# Reading a minibinder interface on a bacterial DUF7768 protein

A tryptophan set in a loop, alongside a phenylalanine from a helix, marked the site on this bacterial DUF7768 domain-containing protein. All structures here were computed, and every verdict on binding was a prediction drawn from them, not a measurement.

Target sequence: MMREKKITYICSPYRGDVESNVEAAKQFCSFAASCGRVPIAPHLLFPQFMNDDDPADRALAMEFNHAILSKCDELWVLGGDITEGMEAEIGWARSLDIPVQFFDADWNPRTGSTNKHKAQGVGRGQYVPD

Starting minibinder, 78 residues: NLEEEEIEKLRKILKGKAKEVFEEIIKHKAEEVALVTPKGIFEFPISEFGKEADKLSDALYLVLLTKDGDPVRKIDLQ

The predicted pose of the binder on its target:
């Protein structure tokens, strides 16, 4: 019987150096695929047709991200600096009892983030983690 | 489980990476390898590693996986 593939939510930065962050997310998706996973990266999709500077779009994208994550088998986190948006997604995964695996920038598994950013009170116009 | 001849073949192809690959396989009790090459992704059990050695010459990296398919180590080959 063929092994069923896990659907893996890709959690990585978006805001800041967007072009660099998008390229890193694409490569991490390719890595997840090489591990037999089906990578799902909403921050590679929604910016193509939603405006992250529009608060209504941002709120809706966050709802979409949560809905997508609820259908995934696991959450993979790329990198050492965890943004506020990424902290939200990690928190959702834990509330949904979805396994979380951290990876360093070289794509090696780690037991947890090396740093965490405190949640800030003011939301940004970002609909996915920066 | 690799034969001595297969181990020596792998040492020649992997050069400076061979020790790291073998040590990580033992350390993590890896059972499968995903080999990422320009021609595609090749997944095979550790027991077939020697038979698949010819694919290593062009490989970009390999990923060591548990019996459950979880990645435990990525090793760059280029």

That tryptophan, target W107, formed a largely hydrophobic surface with target F31, C35, W76 and F103, bordered by the basic R3, K6 and R37. The binder met it with its strands and a connecting loop. Each candidate was made from the best design so far, called the current lead.

## The strands facing the target helix

The first candidate combined I41L, V72A and R73L. Binder I41, on strand 2, rested against target S34. On strand 4, V72 grazed target P109 and R73 hydrogen-bonded to target N108. Modelled with the target, the variant was seemingly a far weaker binder. It found no reliable placement, so the lost arginine hydrogen bond was only one possible cause.

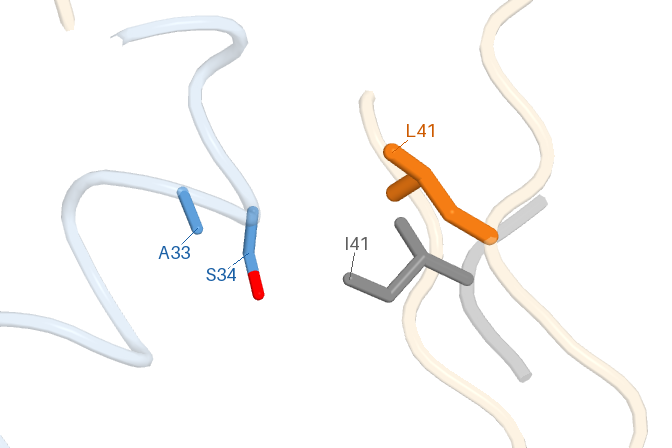
Binder I41L beside target A33 and S34, with the old side chain gray, the new one orange and target residues blue. Dashes in these pictures mark polar contacts in a single prediction; the text follows the consensus of the predictions, so the two can differ.

Next came A34V and Y61P. Binder A34, on strand 1, skimmed target S34, while Y61, on strand 3, lay against target F31 and W107. Following these mutations, the target was predicted to be bound far worse than by the current lead. No dependable complex emerged. Proline lacks both an aromatic ring and a backbone NH, so it may have cost packing and disrupted the strand.

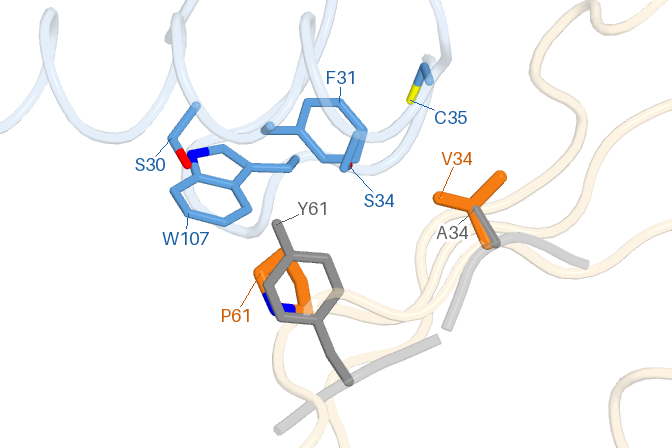
Binder Y61P and A34V, overlaid on the earlier pose, with target S30, F31, S34, C35 and W107.

## The loop and its neighbouring strands

P71I, R73L and K74V were tried together. Binder P71, in the loop, nestled against target C35, W76 and F103, and binder R73 bonded to target N108. Binder K74 lay along target F31 and W107, hydrogen-bonding to the backbone of target D106 and, through its own backbone, to target N108. With these mutations present, the binder's hold was predicted to loosen greatly. Its position became uncertain, plausibly because the branched replacements matched neither proline's compact ring nor the reach of the basic side chains.

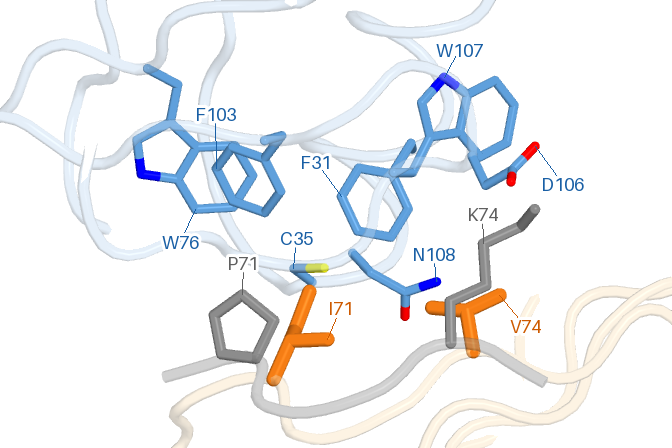
Binder P71I and K74V, overlaid on the earlier pose, with target F31, C35, W76, F103, D106, W107 and N108.

Another candidate paired V63L with D70W. Binder V63, on strand 3, touched target F31 and C35, and the loop's D70 formed salt bridges with target K6 and R37. The modelled variant appeared to be a much weaker binder. It had no trustworthy pose. Tryptophan could not replace the acid's charge pairing, and leucine may have crowded the target helix.

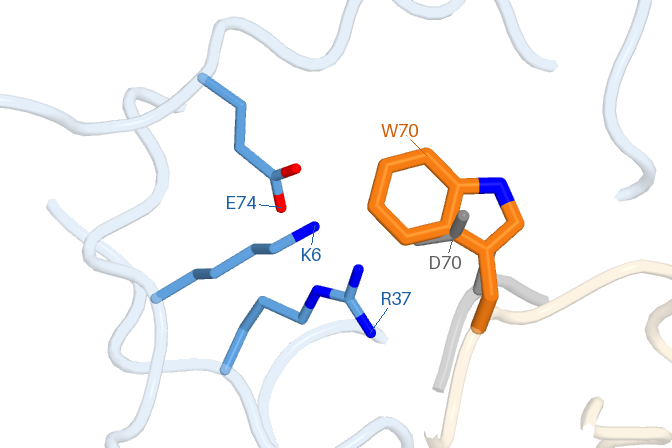
Binder D70W, overlaid on the earlier pose, with target K6, R37 and E74.

## Around target S34 and the rim

A34L and V72E changed binder residues that only brushed target S34 and P109, respectively. After these mutations, predicted binding was worse than with the current lead. Binder L34 now pressed against target S34 and C35, while binder P71 lost its contact with C35. The leucine may have wedged into too small a space, although the new charge could also have mattered.

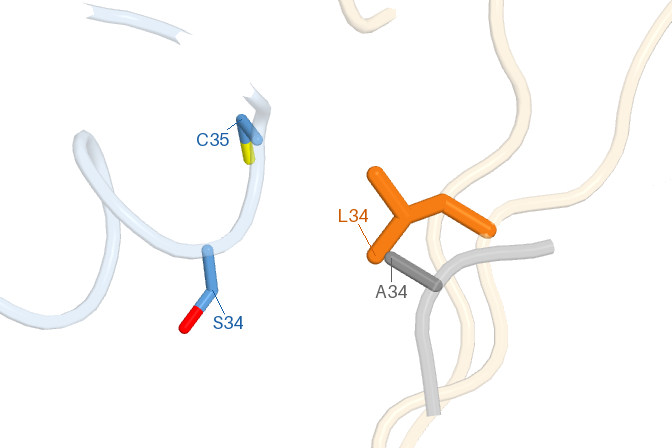
Binder A34L with target S34 and C35.

A34S came with A59G. Binder A34 made only glancing contact with target S34, and A59, in a loop, had no lasting contact. With both mutations present, the binder's hold was predicted to tighten. The new binder S34 hydrogen-bonded to the backbone of target S34, suggesting that a hydroxyl added an interaction with little bulk, though the glycine's share was not isolated. Both mutations were carried forward into the current lead.

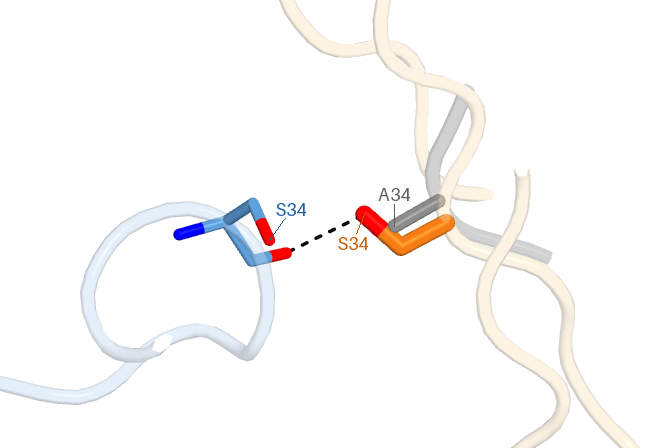
Binder A34S with target S34.

E31D and D68N followed. Binder E31, on strand 1, had no steady partner. Loop residue D68, whose backbone had originally bonded to target R3, now only grazed it. In the modelled complex, the variant was seemingly no different as a binder. Neither replacement kept a target contact, which probably explained the tolerance, and the lead was unchanged.

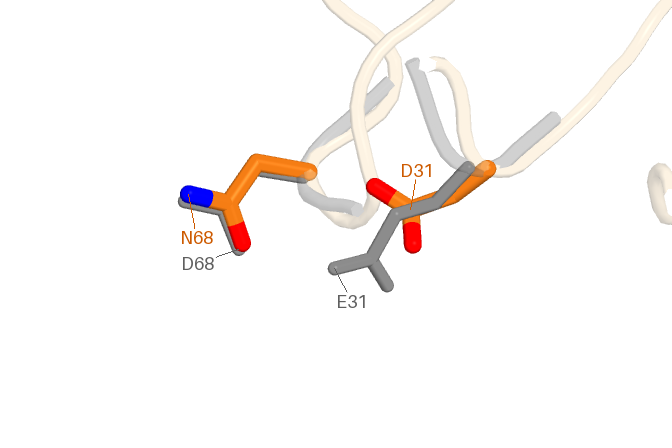
Binder D68N and E31D, with no target residue near enough to draw.

The next pair was V36E and I41T. Binder V36, on strand 1, skimmed target S34, against which binder I41 rested. Following these mutations, the target was predicted to be bound about as well as by the current lead. Both replacements preserved those contacts, suggesting that this edge accepted polar groups. Binder P71 left target C35 and binder D70 approached the like-charged target E74, with no evident net cost. The pair was not kept.

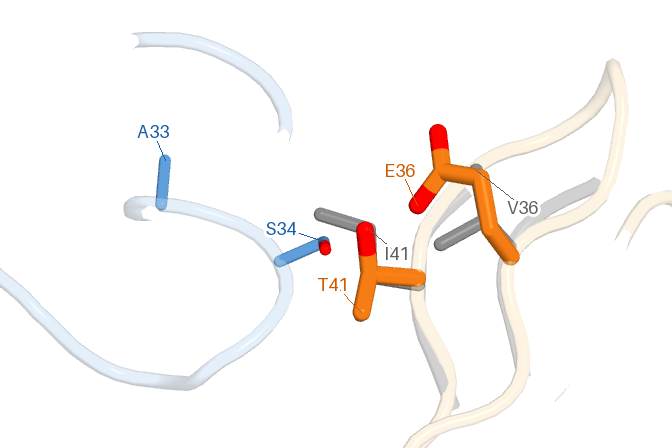
Binder I41T and V36E with target A33 and S34.

## Strand 4 and the target's tryptophan loop

L65M accompanied K74A. Binder L65, on strand 3, touched target C35, while binder K74 spanned target F31, W107, D106 and N108. With this pair present, the hold was expected to loosen. Binder M65 still met target C35, but A74 retained only the backbone bond to target N108, and binder Y61 lost target F31. The likely cost was lysine's double role: its carbon chain can cover aromatic rings while its amine donates a hydrogen bond.

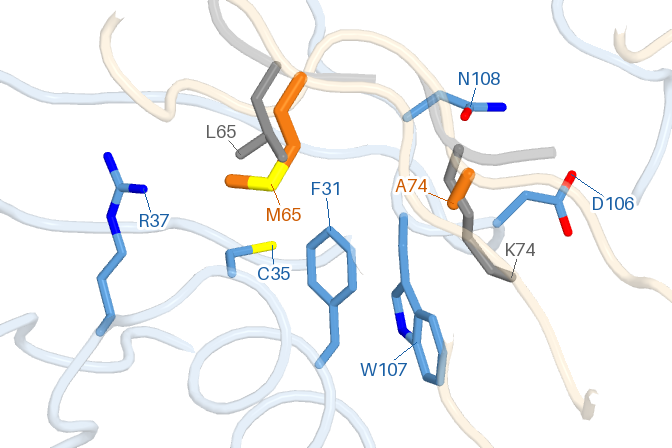
Binder K74A and L65M with target F31, C35, R37, D106, W107 and N108.

I41M and R73E altered the binder isoleucine lying on target S34 and the arginine bonded to target N108. Modelled in complex, this variant seemed a weaker binder. Binder M41 reached target A33 as well as S34, but E73 merely brushed target N108 and P109, and binder D70 neared target E74. Losing the hydrogen bond may have outweighed the added packing.

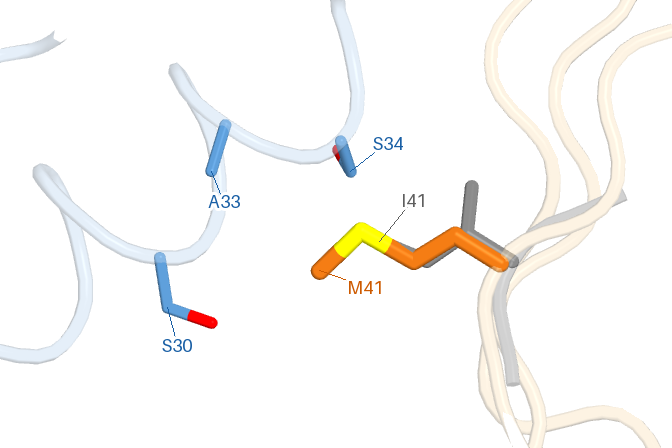
Binder I41M with target S30, A33 and S34.

E32Y, G69D and K74L came together. Binder E32, on strand 1, formed a salt bridge with target R3, the backbone of loop residue G69 bonded to target R37, and K74 covered target F31 and W107. Following these mutations, predicted binding was far worse than the current lead's. No credible arrangement was found. Lost polar contacts or strain from replacing a loop glycine could each have contributed.

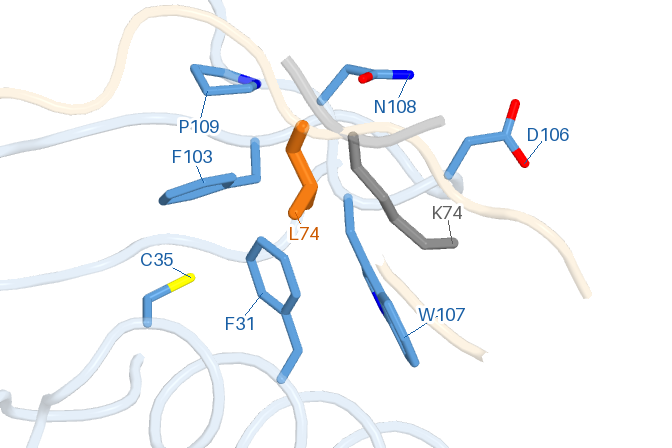
Binder K74L, overlaid on the earlier pose, with target F31, C35, F103, D106, W107, N108 and P109.

## Around target C35

S34Y and G69W replaced the binder serine bonded to the backbone of target S34 and the glycine bonded to target R37. With both aromatics present, the hold was predicted to loosen sharply. Binder Y34 lay against target S34, C35 and G36 without the serine's hydrogen bond. Binder W69 kept its backbone bond and touched target R3, while binder P71 lost target C35. The added bulk probably spoiled the fit despite creating contacts.

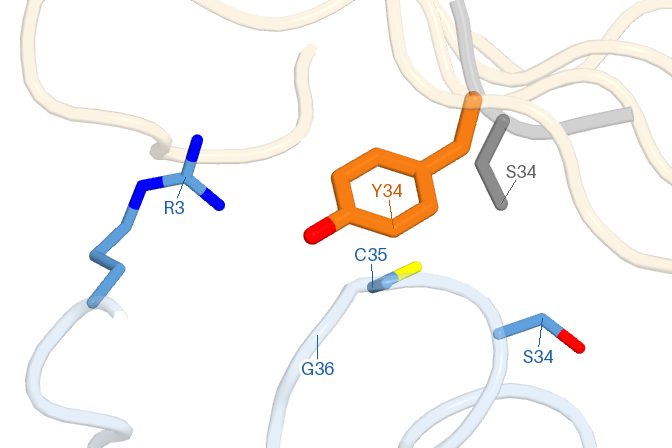
Binder S34Y with target R3, S34, C35 and G36.

Y61T was paired with P71F. Binder Y61 touched target F31, W107 and S34, also hydrogen-bonding to that serine, and binder P71 sat against target C35, W76 and F103. The modelled variant was seemingly a far weaker binder. It could not be placed with confidence. Threonine was perhaps too short for one site, and phenylalanine too large for the other.

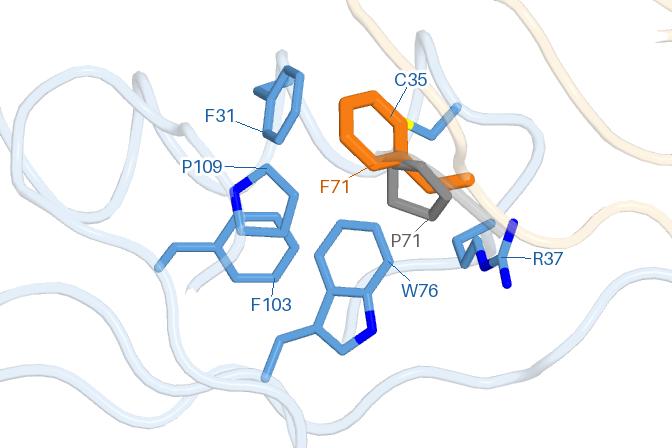
Binder P71F with target F31, C35, R37, W76, F103 and P109.

## The binder's framework and the aromatic surface

I13K, in the binder's first helix, and T66D, in a loop, changed residues with no persistent target contact. Following these mutations, the target was predicted to be bound better than by the current lead. Neither new residue gained a steady partner, and binder D70 drew near the like-charged target E74, so the contacts did not explain the gain. Both mutations joined the lead.

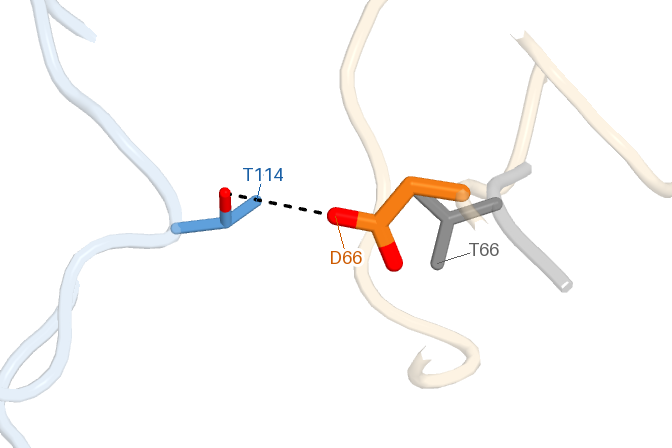
Binder T66D with target T114.

Y61F and K74W changed binder residues that shared target F31 and W107 and hydrogen-bonded to target S34 and D106, respectively. With these mutations present, the hold was expected to loosen greatly. The binder shifted, and its F61 touched only target S34. Binder W74 kept the aromatic contacts and the D106 bond, but neither it nor R73 still bonded to target N108. Binder V63 left target F31 and binder I41 left target S34, though new contacts formed with target R3 and S34. The bulky indole, the missing hydroxyl or both may have displaced the strands.

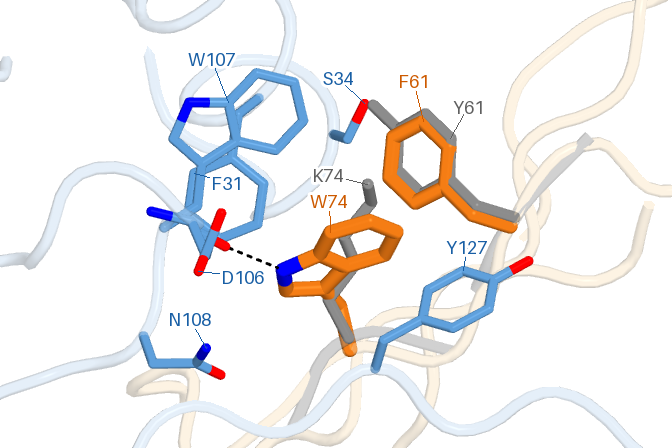
Binder K74W and Y61F, with the old binder overlaid on the new pose, beside target F31, S34, D106, W107, N108 and Y127.

F22L and H28K, in the binder's second helix, came with L60I on strand 3. None of the original residues steadily touched the target. Modelled in complex, the variant was seemingly a stronger binder. The replacements made no steady contacts either, leaving the gain unexplained, although a subtle adjustment of the fold was possible. All three entered the lead.

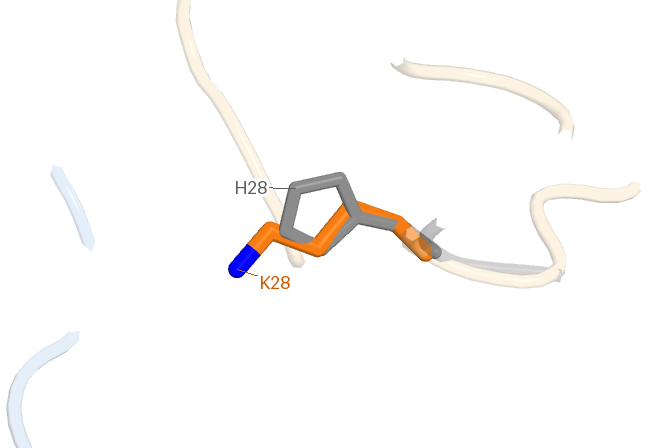
Binder H28K, with no target residue near enough to draw.

S34Q and P71R replaced the binder serine bonded to target S34 and the proline seated against target C35, W76 and F103. Following these mutations, the target was predicted to be bound far worse than by the current lead. No reliable pose remained. A long, charged arginine probably suited the hydrophobic patch poorly, and glutamine may have been too long to copy serine's bond.

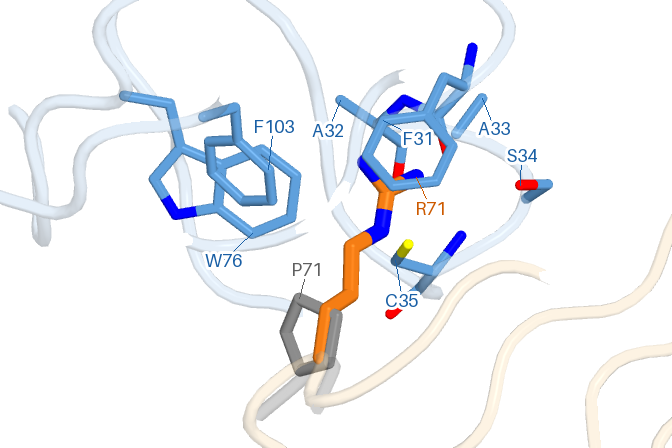
Binder P71R, overlaid on the earlier pose, with target F31, A32, A33, S34, C35, W76 and F103.

## The whole interface

The best design carried I13K, F22L, H28K, A34S, A59G, L60I and T66D. It had a confidently modelled interface and was predicted to bind far better than the starting minibinder.

Final sequence: NLEEEEIEKLRKKLKGKAKEVLEEIIKKKAEEVSLVTPKGIFEFPISEFGKEADKLSDGIYLVLLDKDGDPVRKIDLQ

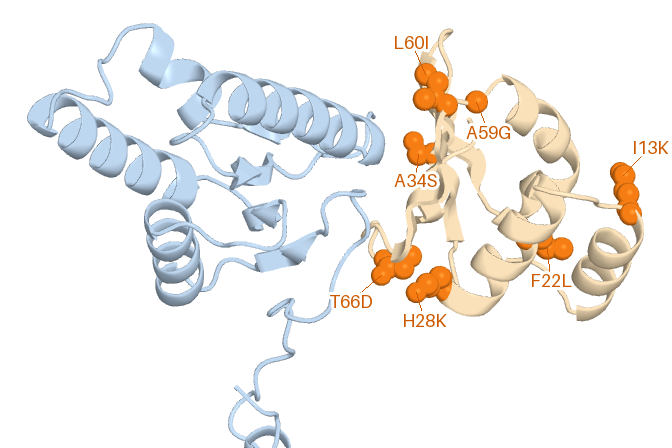
The final complex, with the target pale blue, the binder pale orange and side chains that differ from the start as orange spheres.

Because mutations always came in groups, each position's preference remained an inference. The predictions favored binder Y61 and the long, amine-tipped K74 over target F31 and W107, a modestly sized V63 against target F31 and C35, and compact P71 against target C35, W76 and F103. Around that core, they favored a small hydroxyl at binder position 34, glycine at 69, acids at 32 and 70 facing target R3, K6 and R37, and R73 reaching target N108.

Binder positions 31, 36, 41 and 68 tolerated some polar replacements, and changes away from the contacts also brought predicted gains. The predictions argued against proline at binder position 61, added bulk at 34, 69 or 71, and giving up the salt bridges or side-chain hydrogen bonds at 70, 73 and 74.